# Reading a nanobody interface on ribosomal protein bS20

The surface this nanobody covers is mostly helical, with lysine and arginine side chains set among polar and hydrophobic ones. It belongs to the small ribosomal subunit protein bS20 from a Planctomycetota bacterium.

Target sequence: MANSLQAKKRIRQNEKSRLRNKGAKSEIKTLTKKFHSMVESQDKAGAESAFQELSSCLDKAAKNNLYHRNNIARQKSTIAGLLAGLNG

Starting nanobody: QVQLVESGGGLVRPGGSLRLSCAASGSISSFDYMGWYRQAPGKQRELVARITSFGITLYADSVKGRFTISRDNAKNAVYLQMNSLKPEDTAVYYCNAEEWDDGYDEYWGQGTQVTVSS

In silico complex, binder last:
């Protein structure tokens, strides 16, 4: 009986964490597409805004170990280079 | 599971040209990035070129103006045209693909050797 209450609490906490992680992954997916689209269309202001949002999400993902830091670093390097090419 | 296979490497004299191909075993249309990396003996793997799903390209400074990346979604392939080759371009060249969907997927080919020597 006592273990079922602890199990129910643990299930609830795991579900909360799972939804939070799913939301973060979905946001990174969406912002990646948004950033690429704005760079493709030569929208400098939009690309800079999307870059800041995406970088922030990537930094949070790295801090929370949602993705390997090397993969995050590669993505950040790529989006920085794409933005620099647009401004230069 | 998508597999990437590189081809087109070889031995070439300085100033020469090579065209690398990367064939994917499945559709590449969903990949956010495809590209080429290279690794010379005793050195770290480094970016050569990347191309987005929208066709936007990024090059390492050391290859700008000499190399051109392109992709053909219908053939599920990515290409690297390498012109004005230098001995410093000698390396194993790896095809790479990344997808930032509801997770992260990363694919690498096994590499093709490019040697620039007189």
């Amino acid at each position: 009986m006592a273990n079922s209450l602890q199990a129910k609490k643990r299930i609830r906490q795991n579900e909360k964490s799972r939804l939070r992680n799913k939301g973060a992954k979905s946001e990174i997916k969406t912002l990646t597409k948004k950033f690429h689209s704005m760079v493709e269309s030569q929208d400098k202001a939009g690309a800079e805004s999307a870059f800041q949002e995406l970088s922030s999400c990537l930094d949070k993902a790295a801090k929370n170990n949602l993705y390997h830091r090397n993969n995050i670093a590669r993505q950040k390097s790529t989006i920085a280079g794409l933005l620099a090419g647009l401004n230069g | 599971q998508v597999q990437l296979v590189e081809s087109g490497g070889g031995l070439v004299r300085p100033g020469g040209s090579l065209r690398l191909s990367c064939a994917a075993s499945g559709s590449i249309s969903s990949f956010d990035y495809m590209g080429w990396y290279r690794q010379a003996p005793g050195k770290q793997r480094e970016l050569v070129a990347r191309i987005t799903s929208f066709g936007i390209t990024l090059y390492a400074d050391s290859v700008k103006g000499r190399f051109t990346i392109s992709r053909d979604n219908a053939k599920n392939a990515v290409y690297l045209q390498m012109n004005s080759l230098k001995p410093e371009d000698t390396a194993v060249y790896y095809c790479n693909a990344e997808e930032w969907d509801d997770g992260y997927d990363e694919y690498w080919g096994q590499g093709t050797q490019v040697t620039v020597s007189s």

Residues are numbered sequentially along each chain, not by an antibody scheme. Every structure here, and every gain or loss, is a computed estimate rather than a measurement. Each trial makes substitutions in the incumbent, the best design so far, and is judged against it. Substitutions are always in the binder, whose loops are called CDR1, CDR2 and CDR3.

## Trial 1

Q: Is Leu58→Phe + Gly103→Gln predicted to be beneficial, detrimental or neutral?

A: Strongly detrimental. In the incumbent, CDR2's Leu58 rests against target Thr78 and Gly81, while CDR3's Gly103 grazes target Lys25 and Tyr67. The variant has no reliable placement on the target. Both new side chains are bulkier, so either may cause crowding.

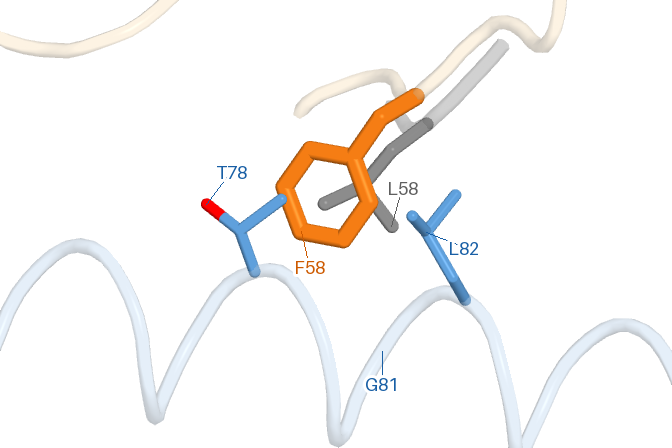
Leu58→Phe near target Thr78, Gly81 and Leu82, with the old side chain gray, the new one orange and target residues blue. Throughout, dashed lines are the polar contacts of just the one model drawn; the text goes by what most predictions agree on, which may be fewer bonds.

## Trial 2

Q: Is Leu58→Arg + Gly103→Ala expected to enhance or reduce affinity?

A: It is expected to reduce it sharply, and no dependable binding mode emerges. Arginine brings charge to the uncharged patch at target Thr78 and Gly81. Alanine is small, but could still restrict a loop shape that glycine permits.

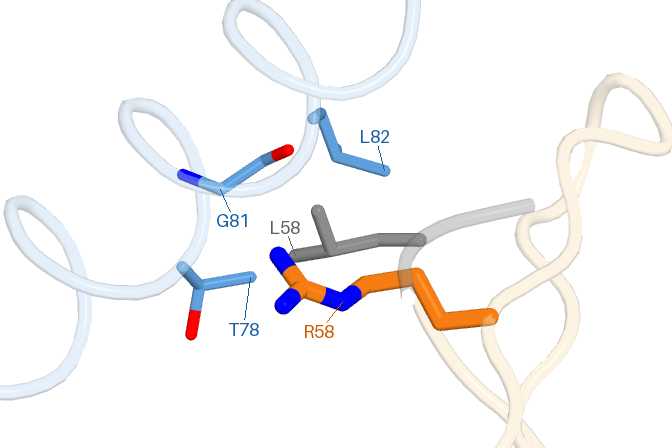
Leu58→Arg beside target Thr78, Gly81 and Leu82.

## Trial 3

Q: How does Met34→Ile + Phe54→Leu compare with the incumbent?

A: It probably outperforms it, and both substitutions carry forward. CDR1 position 34 has no lasting target contact before or after. In CDR2, Leu54 keeps phenylalanine's packing against target His36 and Glu40, though not Ser37, suggesting that a ring is unnecessary. Binder Trp100 also gains a hydrogen bond to target Gln75. Neither substitution can be credited alone.

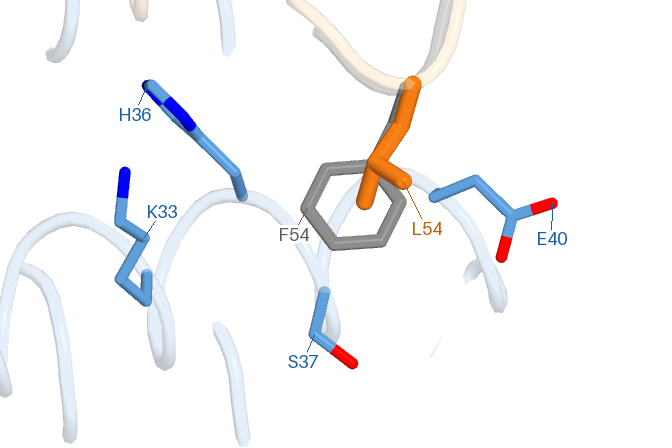
Phe54→Leu with target Lys33, His36, Ser37 and Glu40.

## Trial 4

Q: Which label fits Tyr33→His + Thr57→Ser: beneficial, detrimental or neutral?

A: Detrimental, by a wide predicted margin, with no trustworthy complex. CDR1's Tyr33 hydrogen-bonds to target His36 and Gln75 and lies against both, as well as Thr78. The shorter histidine may not span that site. CDR2's Thr57 only brushes target Leu82, making it the less obvious suspect.

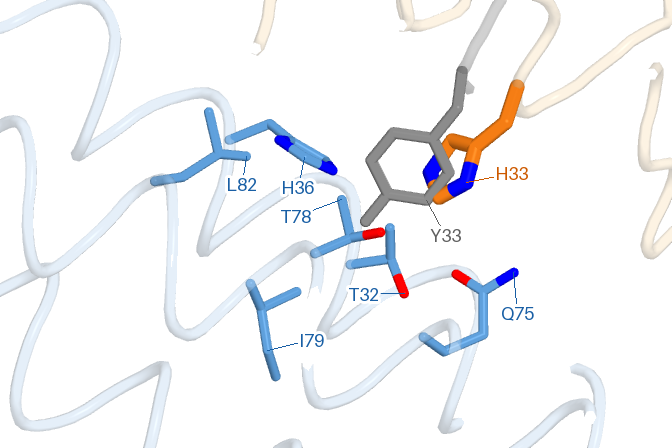
Tyr33→His among target His36, Gln75, Thr78 and their neighbours.

## Trial 5

Q: Should Leu58→Val + Tyr104→Glu raise or lower affinity?

A: It is expected to lower it greatly, and the binder's placement becomes uncertain. Valine may fall short of target Thr78 and Gly81. CDR3's Tyr104 covers target Tyr67 and Asn71 and hydrogen-bonds to Arg74. Glutamate could in principle pair with that arginine, but offers little nonpolar surface.

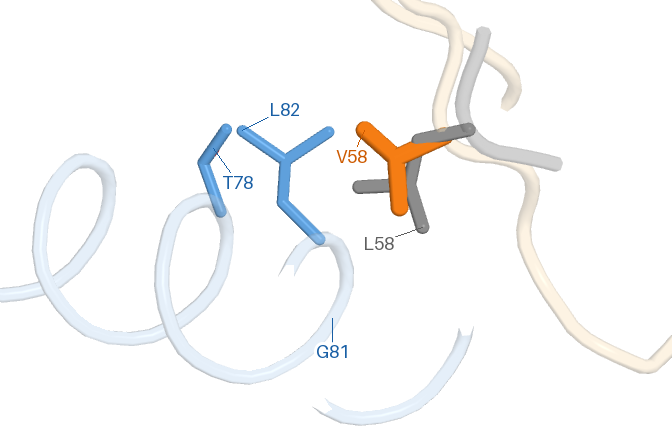
Leu58→Val facing target Thr78, Gly81 and Leu82.

## Trial 6

Q: How does Arg50→Leu + Glu106→Asp fare against the incumbent?

A: It probably does better, and becomes the incumbent. CDR2 position 50 trades a hydrogen bond to target Thr78 for a glancing contact, while CDR3's shorter Asp106 keeps the salt bridge to target Arg74. Binder Tyr37, in the framework, now meets Arg74, and binder Thr52 and Leu58 meet target Leu82. The pair may let the surfaces settle closer.

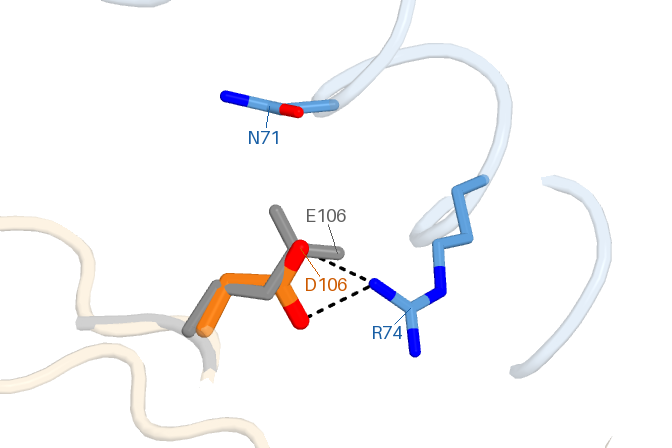
Glu106→Asp next to target Asn71 and Arg74.

## Trial 7

Q: Is Leu50→Arg + Ile56→Val + Tyr104→Leu + Asp105→Tyr beneficial, detrimental or neutral?

A: Beneficial in the prediction, so the set carries forward. Restored Arg50 regains its hydrogen bond to target Thr78 and lies against Arg74 despite their like charges. CDR2's Val56 keeps target Val39 and Glu40 but leaves His36. Leu104 still covers target Tyr67 and Asn71, without the hydrogen bond to Arg74. Position 105 stays clear of steady contact.

Elsewhere, binder Asp106 gains a hydrogen bond to target Asn71, and binder Leu58 loses target Leu82. These mixed changes do not reveal which substitution helps.

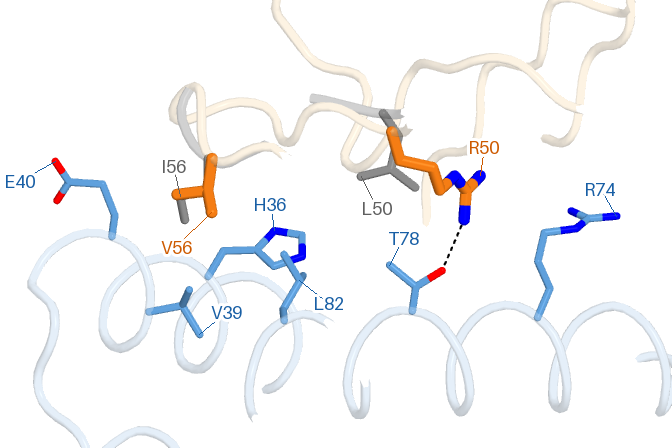
Ile56→Val and Leu50→Arg with target His36, Val39, Glu40, Arg74, Thr78 and Leu82.

## Trial 8

Q: Would Glu98→Asp + Asp101→Leu enhance or reduce affinity?

A: A large reduction is expected. In CDR3, Asp98 keeps the salt bridge to target Arg74 and adds a hydrogen bond to Gln75, but uncharged Leu101 gives up the bridge to target Lys29. CDR1 suffers too: Asp32 loses target Lys33 and His36, and Tyr33 loses its hydrogen bond to Gln75. The loops appear to depend on each other.

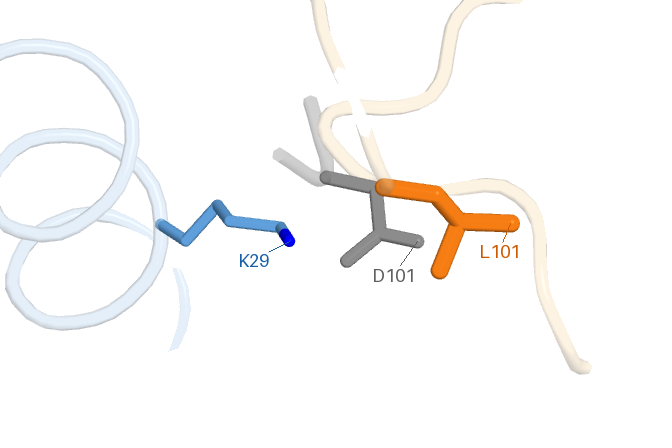
Asp101→Leu beside target Lys29.

## Trial 9

Q: Where does Tyr33→Ile + Leu58→Val + Leu104→Val + Asp106→Lys stand relative to the incumbent?

A: Probably far below it, with no credible docked arrangement. Isoleucine cannot make tyrosine's hydrogen bonds to target His36 and Gln75, and the valines shorten side chains used for packing. Lysine puts a positive charge where aspartate pairs with target Arg74. Any of these could contribute.

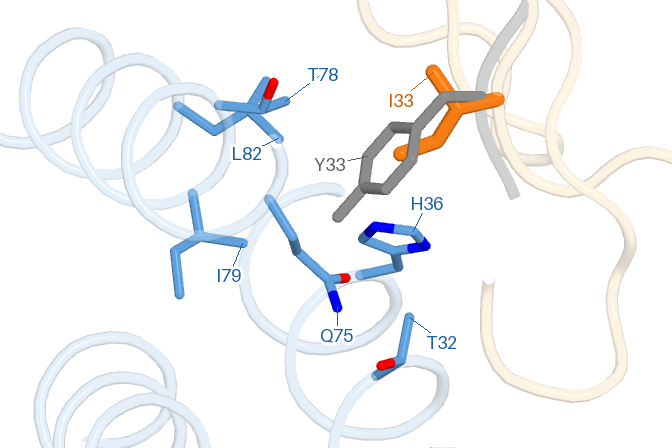
Tyr33→Ile, laid onto the incumbent's pose, near target His36, Gln75 and Thr78.

## Trial 10

Q: Does Asp32→Thr + Val56→Ala + Leu104→Tyr + Asp106→Glu count as beneficial, detrimental or neutral?

A: It is predicted to be detrimental. Binder position 32 loses its salt bridge to target Lys33, and Ala56 only skims target Val39 and Leu82. Tyr104 recovers its hydrogen bond to target Arg74, while Glu106 keeps that bridge but drops Asn71. A new bridge from binder Asp102 to target Lys29 apparently cannot offset the losses.

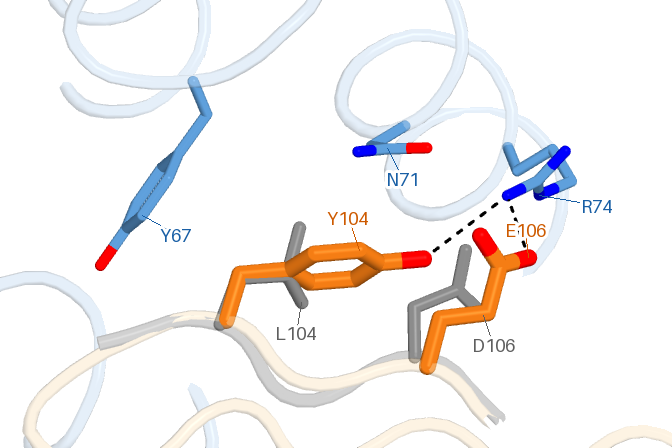
Leu104→Tyr and Asp106→Glu with target Tyr67, Asn71 and Arg74.

## Trial 11

Q: Is Asp32→Asn + Asn96→Leu likely to strengthen or weaken binding?

A: It is expected to weaken it greatly, leaving the complex poorly defined. Asparagine keeps aspartate's shape but lacks the charge that pairs with target Lys33. CDR3's Asn96 makes only slight contact with target Arg74, though leucine there might disturb the base of the loop.

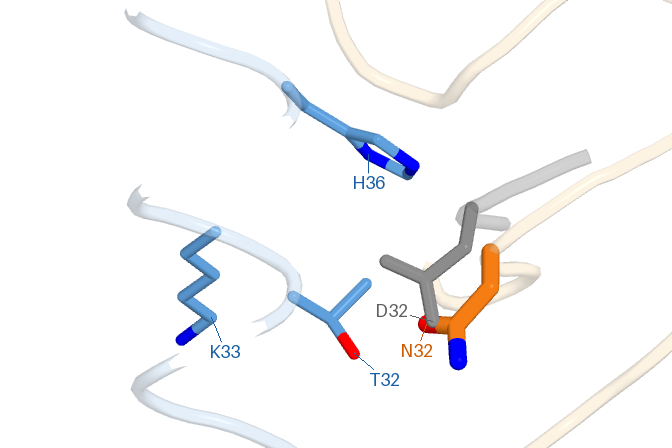
Asp32→Asn near target Thr32, Lys33 and His36.

## Trial 12

Q: How does Trp100→Lys + Gly103→Tyr measure up to the incumbent?

A: It probably falls far short, and cannot be placed with confidence. CDR3's Trp100 nestles among the target's Ile28, Leu58, Tyr67, Asn71, Ile72 and Gln75. A slim, charged lysine seems a poor filling for this largely hydrophobic pocket, and tyrosine adds bulk where glycine has no side chain.

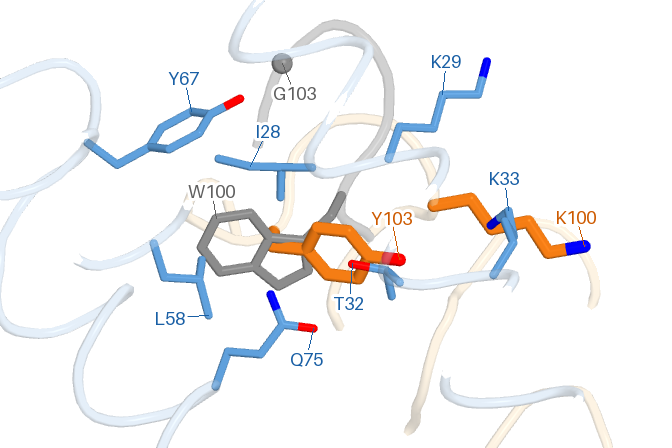
Trp100→Lys and Gly103→Tyr, laid onto the incumbent's pose, with target Ile28, Lys29, Leu58, Tyr67 and Gln75.

## Trial 13

Q: Beneficial, detrimental or neutral: which describes Arg50→Gly + Ser53→Arg + Gly103→Ser + Leu104→Thr?

A: Severely detrimental in the prediction, with no convincing binding mode. Glycine removes the side chain that reaches target Arg74 and Thr78, and CDR2's Arg53 adds bulk near target His36. Gly103 is replaced again, and threonine offers target Tyr67 less nonpolar surface than leucine. The effects cannot be separated.

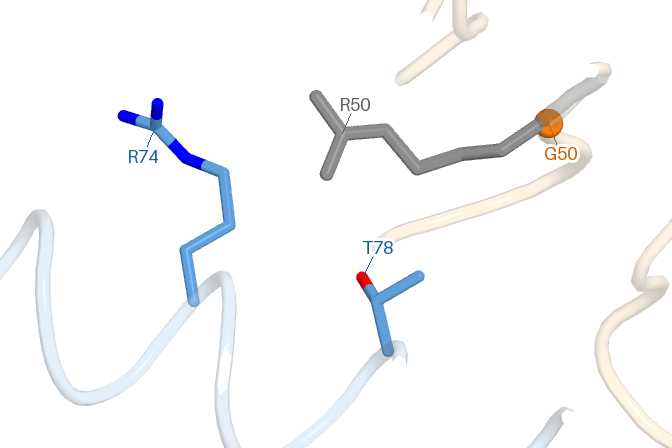
Arg50→Gly, laid onto the incumbent's pose, opposite target Arg74 and Thr78.

## Trial 14

Q: Should Arg50→Thr + Thr52→Trp + Leu58→Phe + Asp102→Trp enhance or reduce affinity?

A: A steep reduction is expected, and no reliable complex forms in the model. Large rings replace CDR2's Thr52, which fits against target His36 and Leu82, the binder's Leu58, and CDR3's Asp102, which skirts target Lys25, Ser26 and Lys29. Overcrowding is plausible, as is Thr50 failing to reach target Thr78.

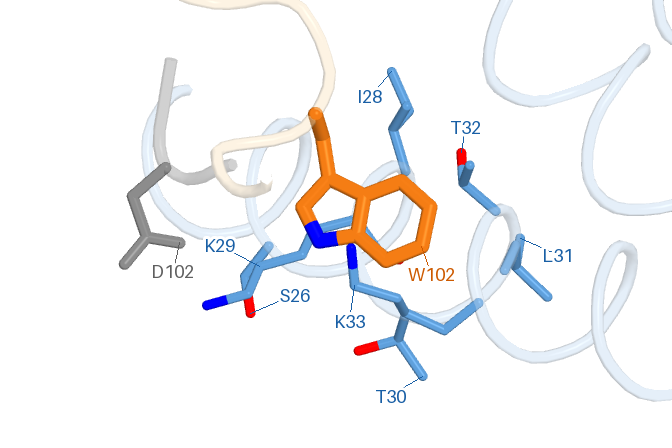
Asp102→Trp, laid onto the incumbent's pose, along the target stretch from Ser26 to Lys33.

## Trial 15

Q: How does Glu98→Ala + Asp101→Glu compare with the incumbent?

A: It probably underperforms badly. Glu101 preserves the salt bridge to target Lys29, but Ala98 forfeits the one to Arg74. Binder Arg50 gains a hydrogen bond to target Gln75, yet CDR1 loses the same contacts as in trial 8. Keeping a negative charge at 101 does not appear sufficient.

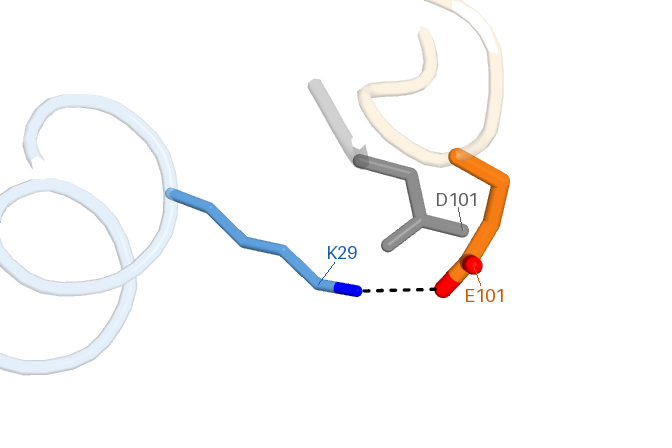
Asp101→Glu beside target Lys29.

## Trial 16

Q: Is Thr52→Trp + Trp100→Val beneficial, detrimental or neutral?

A: Highly detrimental, as predicted. Val100 touches target Ile28, Lys29 and Thr32, leaving most of tryptophan's pocket behind. Trp52 keeps target His36 but swaps Leu82 for Thr32 and Lys33, and binder Asp32 switches from target Lys33 to Lys29. The interface seems to shift, with a ring elsewhere failing to compensate for the vacated pocket.

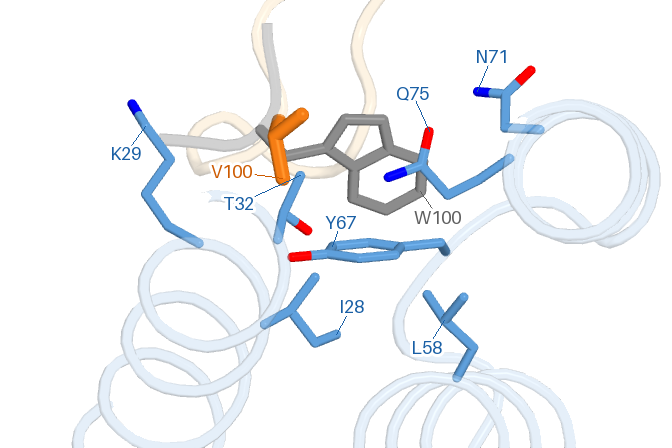
Trp100→Val with target Ile28, Lys29, Thr32, Leu58, Tyr67, Asn71 and Gln75.

## Trial 17

Q: Is Tyr33→His + Gly103→Ala expected to raise or lower affinity?

A: To lower it considerably, with the binder's position left uncertain. Histidine may again miss tyrosine's bonds to target His36 and Gln75, and alanine may constrain CDR3. Both appear in earlier losing pairs, but neither is tested alone.

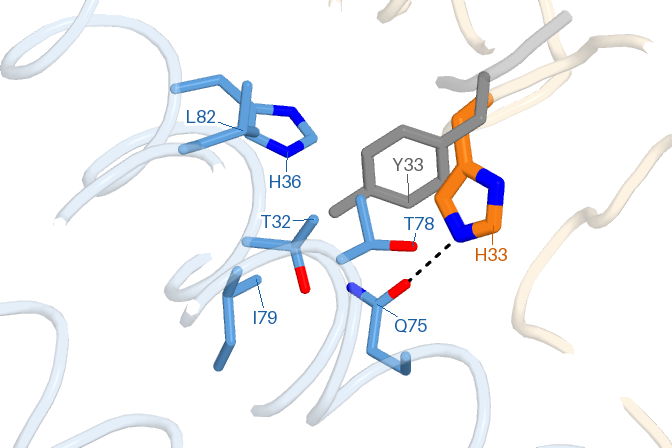
Tyr33→His near target Thr32, His36, Gln75 and Thr78.

## Trial 18

Q: How does Thr52→Val + Leu54→Tyr perform against the incumbent?

A: Probably much worse. Val52 retains target His36 and Leu82 and adds a backbone hydrogen bond to His36. Tyr54 merely grazes target Glu40, whereas leucine sits against His36, Ser37 and Glu40. Binder Asp32 also loses its packing and its bridge to target Lys33. Since phenylalanine fits at 54 in the starting design, the added hydroxyl may be a problem.

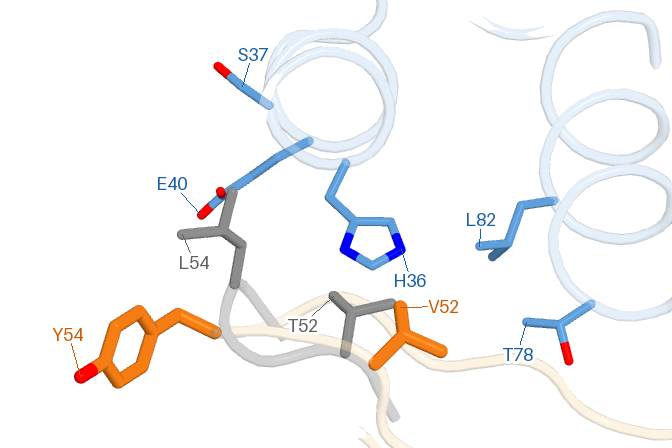
Thr52→Val and Leu54→Tyr with target His36, Ser37, Glu40, Thr78 and Leu82.

## Trial 19

Q: Which label suits Asp101→Ile + Gly103→Asn: beneficial, detrimental or neutral?

A: Detrimental, with a large predicted drop. Isoleucine cannot form the salt bridge to target Lys29, and Asn103 only brushes Lys25. Binder Asp32 again loses target Lys33 and His36, and Thr52 loses target Leu82, suggesting that the disturbance spreads beyond CDR3.

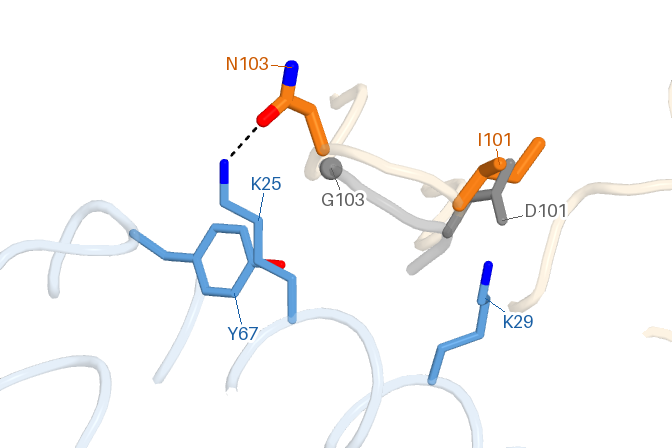
Asp101→Ile and Gly103→Asn near target Lys25, Lys29 and Tyr67.

## What this target wants from a binder

The best design comes from trial 7. It carries Met34→Ile + Phe54→Leu + Ile56→Val + Tyr104→Leu + Asp105→Tyr + Glu106→Asp and is predicted to be far better than the start, with a confidently modelled interface.

Final nanobody: QVQLVESGGGLVRPGGSLRLSCAASGSISSFDYIGWYRQAPGKQRELVARITSLGVTLYADSVKGRFTISRDNAKNAVYLQMNSLKPEDTAVYYCNAEEWDDGLYDYWGQGTQVTVSS

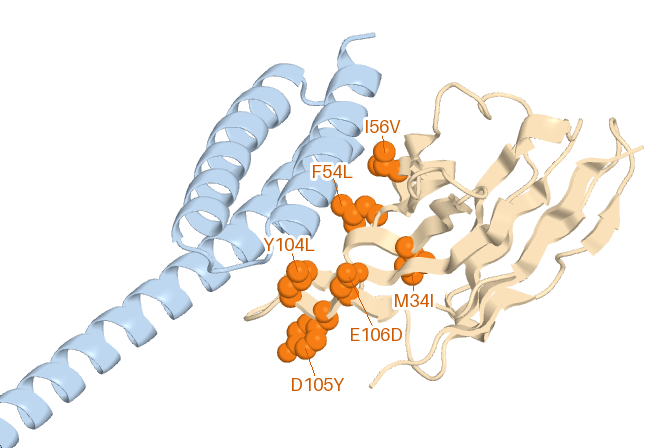
The final complex, with the target pale blue, the binder pale orange and side chains that differ from the start as orange spheres.

The predictions favor two aromatic anchors on the binder: Trp100 in the pocket around target Ile28, Tyr67 and Ile72, and Tyr33 bonded to target His36 and Gln75. Around them, acids meet the target's positive charges: Asp32 pairs with Lys33, Asp101 with Lys29, and Glu98 and Asp106 with Arg74.

Elsewhere they favor modest side chains on the binder: threonine at 52, leucine at 54, 58 and 104, valine at 56 and glycine at 103. Both arginine and leucine at 50 appear in improved designs.

Because substitutions are always combined, these preferences remain inferences. The predictions argue against replacing either anchor, removing or reversing those acidic charges, adding large rings at binder positions 52 or 58, and giving position 103 a side chain.